# Antibody Fv recognition of an NTF2 fold immunity protein

The target was the NTF2 fold immunity protein of a Hymenobacter polymorphic toxin system, possibly a single domain of it.

Target sequence: MRTKPGLQAVLLPDQATAVTVVEPLLFRIYGKDNIVRQRPYEAYLIDGFWYVSGTLPNGCDGGVFEIILNAKDSQVLQVTHGK

Starting Fv, with each chain numbered sequentially: VH: EVQLVQSGPELKKPGASVKVSCKASGYTFTKYILNWVRQAPGQGLEWMGWILTITGKTTYADDFKGRFVFSLDTSVSTAYLQISSLKAEDTAVYYCERLPGQHNWGQGTLVTVSS VL: DIQVTQSPSSLSASVGDRVTITCITSTDIVDHLNWYQQKPGKVPKLLISGASNLRPGVPSRFSGSGSGTDFTLTISSLQPEDVATYYCLQQVGDIFTFGQGTKVEIK

This is the structural model for those sequences.
């Protein structure tokens, strides 16, 4: 079977979907309360990858998560958290 | 803290070259999108293109294909914009911007091209 | 290429007025749009990402709305410190496009 590019949608076509998919992974790794306080997230779709990060107000201590996913199949390329 | 620090202003003659640097500190250099943005005096913002710091892949807006080259030196967490064959209309402030993240604009580098 | 038409190119309003700035794109960009503020003599600052996500530290009088091709930045009650030029940036695919900017002044 051949995948037709025009019929094959990316699995993560928009910000809402990408943000929803990353949360279970991030909650597991970095703790739910820690991740939720970094809402609203920033998310950008570039060259077929979602670049998603948490946000914090200016002057707040701590880092934010950063995760990069393949939009087509949800494969995680990298995940980190600043400290 | 997160910072993008750009090289200082440049005064050049037409036909010369310039290399603007954008040094990142306070975060992992290889995990974001770096935009280059131009602003000619009194004008609006122009998106020039991006470089992906993970792979080094570049994309240029049509007006910036040719004489404008983005590059990286990951060993010193620095991105570069090189402009060759400078013209008077290249006079502008050049910004680097990182996405995603907080406070992610460099301070700008004024390049002035005049006889 | 995706064209972005930002309107108005300038406006003048009184303190307390509701201000609305629009960006219309030639192609459906879903929600891939940022809004930036540039105060005179300053570097640009990201206000809103993903059409409607207000960045931490940005006053709540700013909001973004829209999806598809029609997007709006609203300042619910204009303040003197909001004097700036505002830009939208579409971010679909490999090529990004700024709107031409909207200069906001106080009467």
């Amino acid at each position: 079977m051949r995948t037709k590019p025009g019929l094959q949608a990316v699995l993560l076509p928009d910000q809402a979907t990408a943000v929803t998919v990353v949360e279970p992974l991030l909650f597991r790794i970095y703790g739910k309360d820690n991740i939720v306080r970094q809402r609203p997230y920033e998310a950008y779709l570039i060259d077929g990858f979602w670049y998603v990060s948490g946000t914090l107000p200016n002057g707040c201590d701590g880092g934010v998560f950063e995760i990069i996913l393949n939009a087509k199949d949800s494969q995680v390329l990298q995940v980190t958290h600043g400290k | 803290e997160v910072q993008l620090v750009q090289s200082g202003p440049e005064l050049k003659k037409p036909g010369a070259s310039v290399k603007v640097s954008c040094k990142a500190s306070g975060y992992t250099f290889t995990k974001y999108i770096l935009n280059w943005v131009r602003q000619a005096p009194g004008q609006g913002l122009e998106w020039m293109g991006w470089i992906l710091t993970i792979t080094g892949k570049t994309t240029y807006a049509d007006d910036f294909k040719g004489r404008f080259v983005f590059s990286l030196d990951t060993s010193v967490s620095t991105a570069y914009l090189q402009i060759s064959s400078l013209k008077a209309e290249d006079t502008a402030v050049y910004y680097c911007e990182r996405l995603p993240g907080q406070h992610n604009w460099g301070q700008g580098t004024l390049v002035t091209v005049s006889s | 290429d995706i064209q972005v038409t930002q309107s108005p190119s300038s406006l003048s309003a009184s303190v307390g007025d509701r201000v609305t700035i629009t960006c219309i794109t030639s192609t459906d960009i879903v929600d891939h749009l940022n809004w930036y503020q540039q105060k005179p003599g300053k570097v640009p600052k990201l206000l809103i990402s993903g059409a409607s996500n207000l960045r931490p530290g940005v006053p709540s009088r700013f909001s973004g709305s829209g999806s598809g091709t029609d997007f709006t930045l609203t300042i619910s009650s204009l303040q003197p410190e909001d004097v700036a030029t505002y830009y939208c940036l579409q971010q679909v695919g490999d090529i990004f496009t700024f709107g031409q900017g909207t200069k906001v002044e106080i009467k």

All structures and binding outcomes here were predicted by computation, and none was measured experimentally.

## 1. Heavy Y32K

This mutation in CDR-H1 left predicted binding essentially unchanged, so the starting design remained the baseline. Heavy Tyr32 had only grazed target Tyr51, whereas lysine formed a salt bridge with target Glu66. However, heavy Arg98 lost its own bridge to Glu66, so one cation may simply have replaced another.

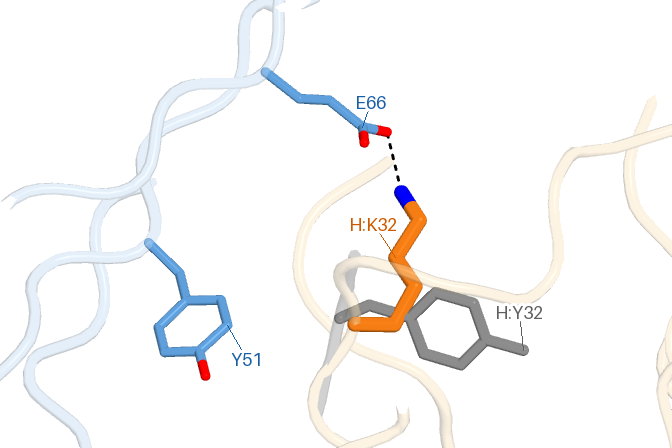
Heavy Y32K near target Tyr51 and Glu66, with the old side chain gray, the new one orange and target residues blue. In every panel, a dashed line is a polar contact in that particular model; the text goes by what most predictions agree on, which may be fewer bonds.

## 2. Heavy I33T

Predicted binding was greatly reduced by this CDR-H1 mutation. Heavy Ile33 had rested against Ile46 and Tyr51 on the target's strands; with threonine, the complex could not be modelled reliably. A smaller, polar side chain probably covered this hydrophobic patch poorly.

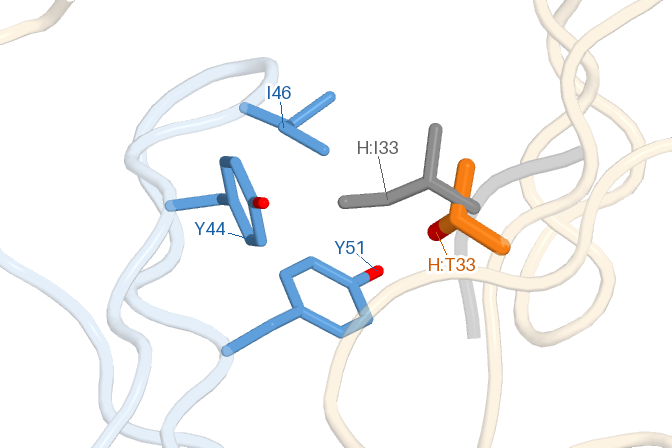
Heavy I33T with target Tyr44, Ile46 and Tyr51.

## 3. Light G50T + N53I

With both CDR-L2 mutations, the candidate was predicted to bind far more weakly. Light position 50 only brushed target Gln15, before and after. Light Asn53 had hydrogen-bonded to that helix residue, which isoleucine's side chain cannot do, and Ile53 met target Pro40 instead. The bridge from heavy Arg98 to target Glu66 also disappeared. Neither mutation could be blamed individually.

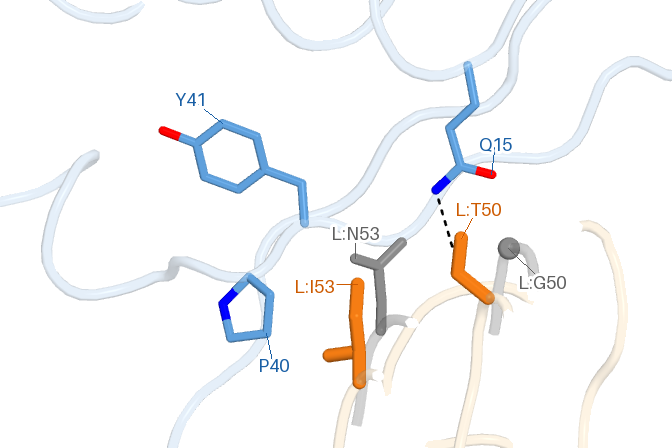
Light G50T + N53I with target Gln15, Pro40 and Tyr41.

## 4. Heavy W50P

This CDR-H2 mutation was predicted to be strongly deleterious. Proline still touched target Ile46, as tryptophan had, but heavy Arg98 again lost target Glu66. Proline offers much less surface and no backbone NH, so it may have both thinned the contact and distorted the binder.

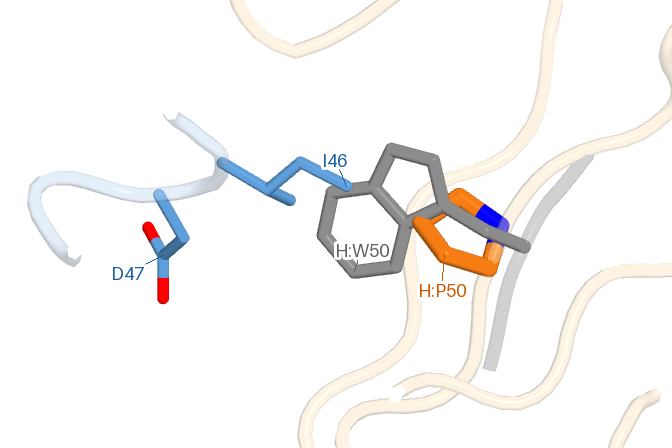
Heavy W50P with target Ile46 and Asp47.

## 5. Light H32W

Tryptophan at this CDR-L1 position sharply reduced predicted binding. Light His32 had lain against target Leu45 and Trp50. The larger ring kept Trp50 but traded Leu45 for target Lys4 and Gln15. Heavy His103 gained hydrogen bonds to target Glu42 and Tyr44, while heavy Arg98 lost its salt bridge. The extra bulk may have unsettled the fit across both chains.

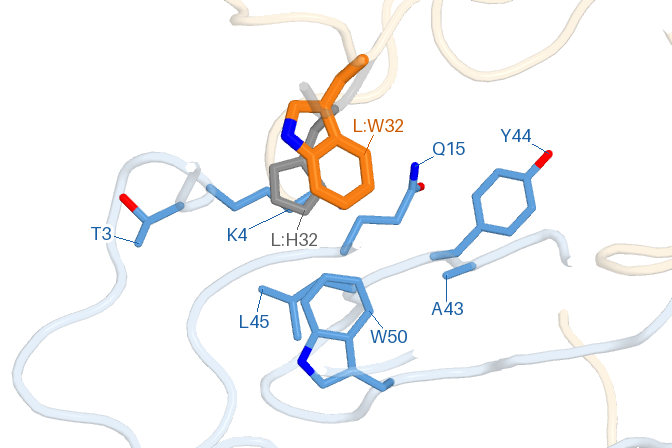
Light H32W with target Lys4, Gln15, Leu45 and Trp50.

## 6. Heavy F29S

This CDR-H1 mutation improved predicted binding and was carried into a new baseline. Heavy Phe29 had made no consistent target contact. Serine nestled against target Glu66 and hydrogen-bonded to target Gln78, suggesting that a small hydroxyl side chain let the loop settle onto these polar strand residues.

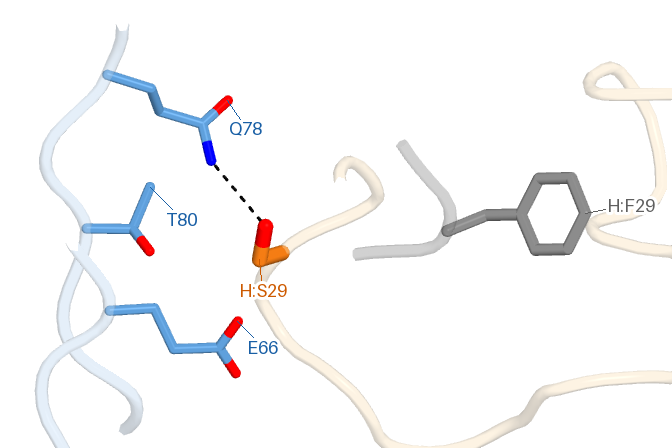
Heavy F29S with target Glu66, Gln78 and Thr80, the old binder superimposed on the new pose.

## 7. Heavy T28S

The neighboring mutation was predicted to be neutral and was not retained. Heavy Thr28 had leaned on target Gly82, whereas serine hydrogen-bonded to that residue's backbone and to target Thr80. Light Asp28 also gained a salt bridge with target Arg2. Exposed polar contacts compete with water, which may explain the lack of benefit.

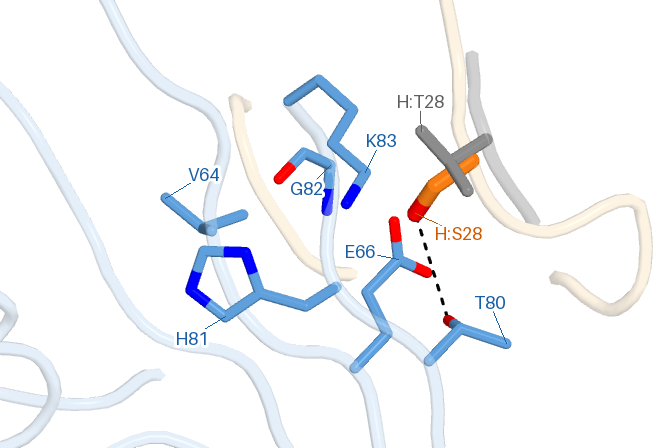
Heavy T28S with target Thr80, His81 and Gly82.

## 8. Heavy P100V + G101F

This CDR-H3 candidate was predicted to bind more weakly than the baseline. Heavy Pro100 had covered target Glu42, Tyr44, Tyr51 and Ser53; valine kept only the tyrosines. Heavy Gly101 had made a backbone hydrogen bond to Glu42, whereas phenylalanine spread over target Tyr51, Val52, Ser53, Glu66 and Ile68. The pose shifted, and heavy Ser29 lost its contacts. Together, the mutations seemed to disrupt a compact turn fitted to the sheet.

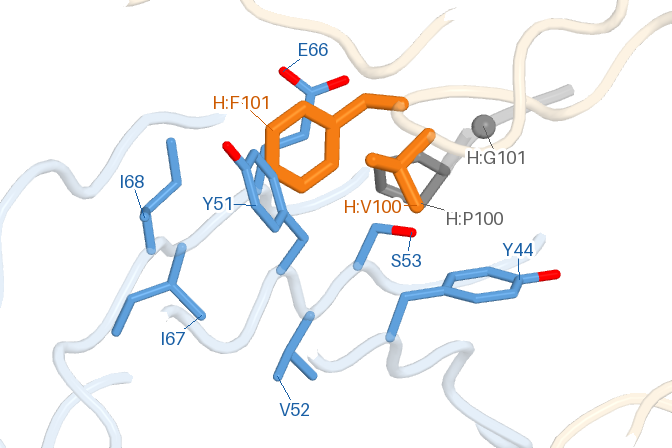
Heavy P100V + G101F with target Tyr44, Tyr51, Ser53, Glu66 and Ile68.

## 9. Heavy Y32W + light P56K

The pair reduced predicted binding. Heavy Trp32, like tyrosine, scarcely reached target Tyr51. In CDR-L2, light Pro56 had fitted against the target's Thr55, Leu56 and Pro57 loop, but flexible lysine missed Thr55. Heavy Ser29 also lost target Glu66, and heavy Pro100 lost target Glu42. The effects of the two mutations could not be separated.

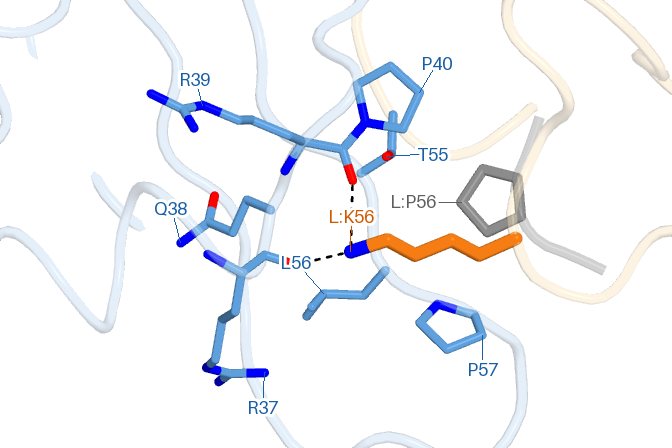
Light P56K with target Thr55, Leu56 and Pro57.

## 10. Heavy L99V

Shortening this CDR-H3 side chain was predicted to be deleterious. Both residues contacted target Tyr44, but the surroundings changed. Despite new hydrogen bonds elsewhere, heavy Ser29 lost target Glu66, heavy Lys31 lost target Ile68, and heavy Gln102 lost its bond to the target Leu56 backbone. Leucine's reach may have helped seat the loops.

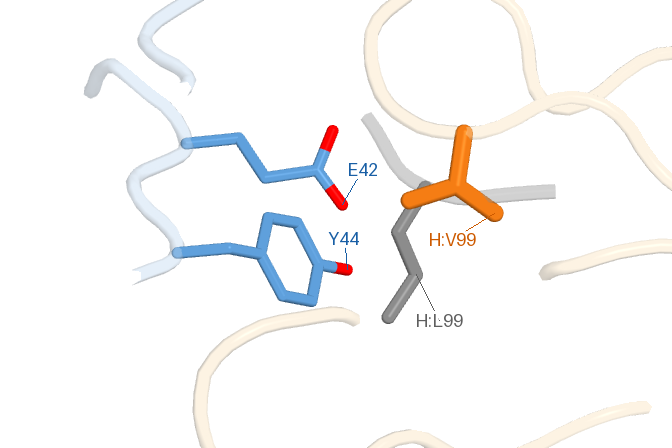
Heavy L99V with target Glu42 and Tyr44.

## 11. Heavy I33L + R98D

Predicted binding was greatly reduced for this candidate, which yielded no trustworthy model of the complex. Leucine altered the shape that heavy Ile33 had presented to target Ile46 and Tyr51. In CDR-H3, aspartate replaced target Glu66's salt-bridge partner with a like charge. Repulsion was a plausible cause, but either mutation could have contributed.

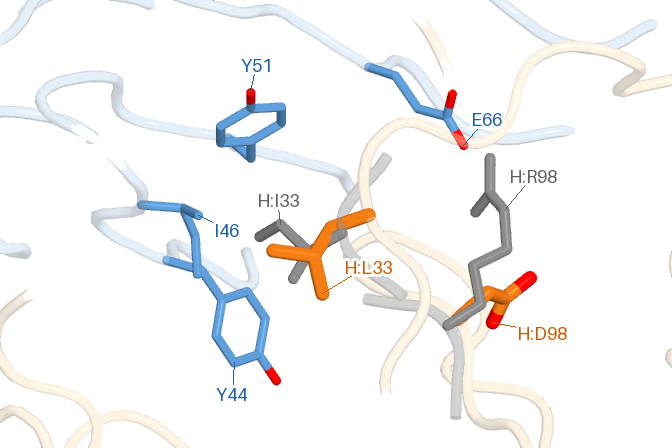
Heavy I33L + R98D with target Tyr44, Ile46, Tyr51 and Glu66.

## 12. Heavy I54L

With this CDR-H2 mutation the candidate was predicted to bind more tightly, and it became the baseline, retaining heavy F29S. Heavy Ile54 had contacted target Tyr51 and Ile68; leucine reached target Phe49 instead. Heavy Gly101 gained a backbone hydrogen bond to target Ser53, although heavy Lys31 and Gln102 lost contacts. Since the two side chains are isomers, shape probably mattered more than hydrophobicity.

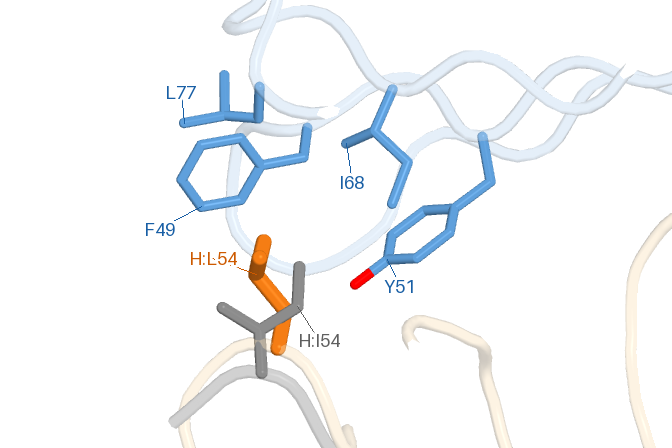
Heavy I54L with target Phe49, Tyr51, Ile68 and Leu77.

## 13. Heavy L54F + L99Q

These mutations were predicted to be strongly deleterious together. Heavy Phe54 kept leucine's contact with target Phe49 and added target Leu77. Polar heavy Gln99, however, largely withdrew from target Tyr44, and heavy Ser29 lost target Glu66. Poorer coverage of Tyr44 would fit the earlier valine result, though phenylalanine's own effect remained unknown.

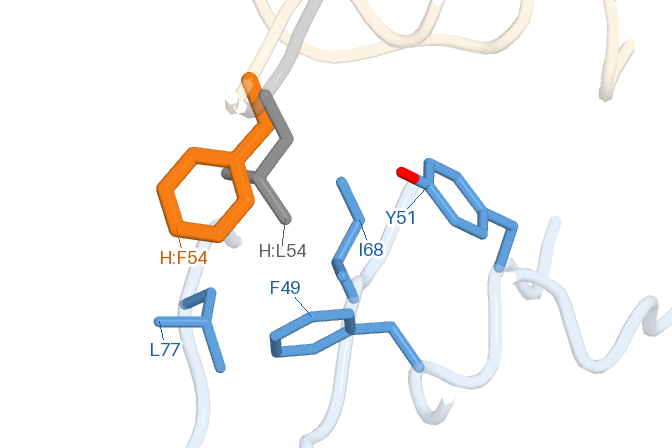
Heavy L54F with target Phe49, Tyr51, Ile68 and Leu77.

## 14. Light V30P + H32T

Predicted binding was improved by this CDR-L1 pair, and both mutations joined the baseline. Light position 30 made no lasting target contact as valine or proline. At light position 32, histidine had touched target Trp50, while threonine met target Tyr44. In CDR-L3, light Gln91 left Tyr44 and hydrogen-bonded to the target Leu45 backbone, and light Asp94 bonded to the target Asp47 backbone. A smaller residue may have allowed a closer approach, or proline may have stiffened the loop; neither was tested alone.

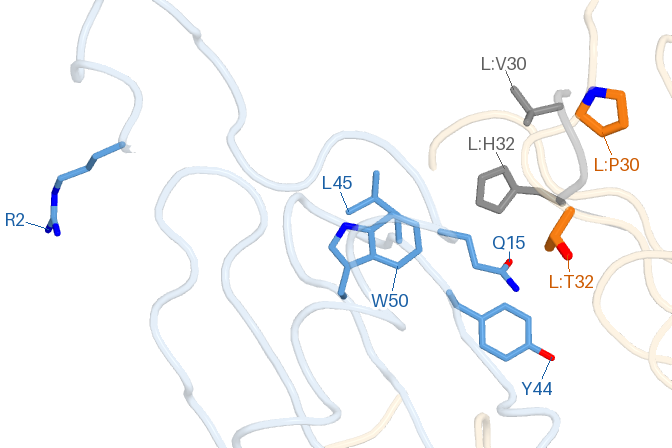
Light V30P + H32T with target Tyr44, Leu45 and Trp50.

## 15. Heavy K31T + L99V

The candidate was predicted to bind more weakly and was set aside. In CDR-H1, heavy Lys31 had touched target Gln78 and bonded to it through its backbone. Threonine also touched and hydrogen-bonded to Gln78 and added target Ile68, but heavy Thr30 lost its backbone bond to Gln78. Heavy Val99 kept leucine's contact with target Tyr44. Having already reduced predicted binding alone, L99V might have explained the result.

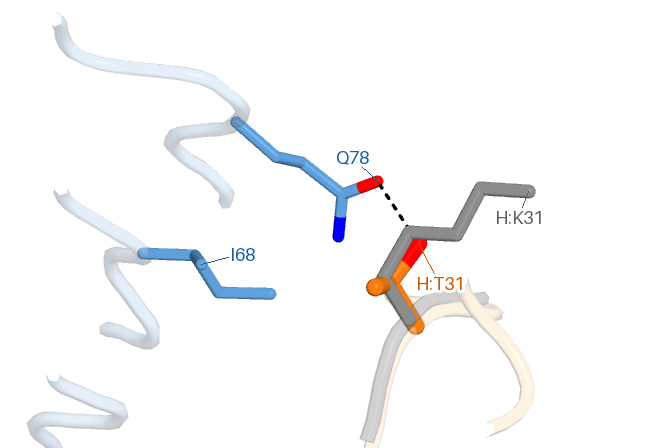
Heavy K31T with target Ile68 and Gln78.

## The final design

Candidate 14 was the best overall, carrying heavy F29S + I54L and light V30P + H32T. It was predicted to bind far more tightly than the starting design, with a confidently modelled interface.

Final sequence: VH: EVQLVQSGPELKKPGASVKVSCKASGYTSTKYILNWVRQAPGQGLEWMGWILTLTGKTTYADDFKGRFVFSLDTSVSTAYLQISSLKAEDTAVYYCERLPGQHNWGQGTLVTVSS VL: DIQVTQSPSSLSASVGDRVTITCITSTDIPDTLNWYQQKPGKVPKLLISGASNLRPGVPSRFSGSGSGTDFTLTISSLQPEDVATYYCLQQVGDIFTFGQGTKVEIK

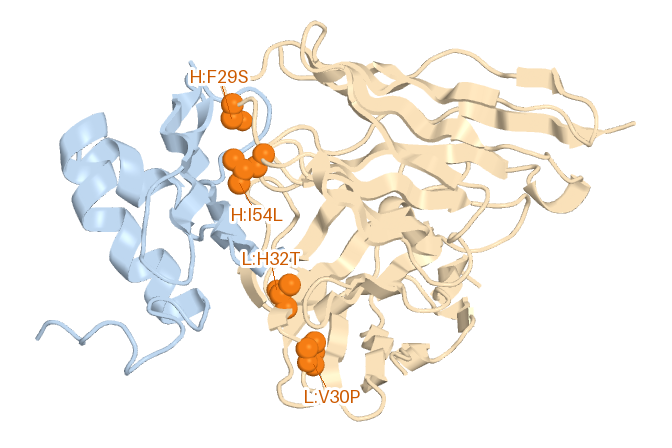
The final complex, with the target pale blue, the binder pale orange and side chains differing from the start as orange spheres.

## What the target wants from a binder

The predictions favored close hydrophobic coverage of target Tyr44, Ile46 and Tyr51, supplied by heavy Ile33, Trp50, Leu99 and Pro100 and light Phe96. They also favored leucine at heavy position 54, beside target Phe49 and Leu77.

Around this core, the preferred model placed small, polar heavy Ser29 against target Glu66 and Thr80, and bonded the heavy Gly101 backbone to target Glu42 and Ser53. Cations met the target's acids: heavy Arg98 paired with Glu66, heavy Lys57 with Asp47, and light Arg55 with Glu42. Light Thr32 was favored in combination with light Pro30.

The predictions argued against smaller or polar replacements in the core and against tryptophan at light position 32. Less certainly, because the mutations came in pairs, they disfavored bulk in the heavy Pro100–Gly101 turn and an acid facing target Glu66. New contacts tended to bring no predicted benefit when they displaced an existing fit.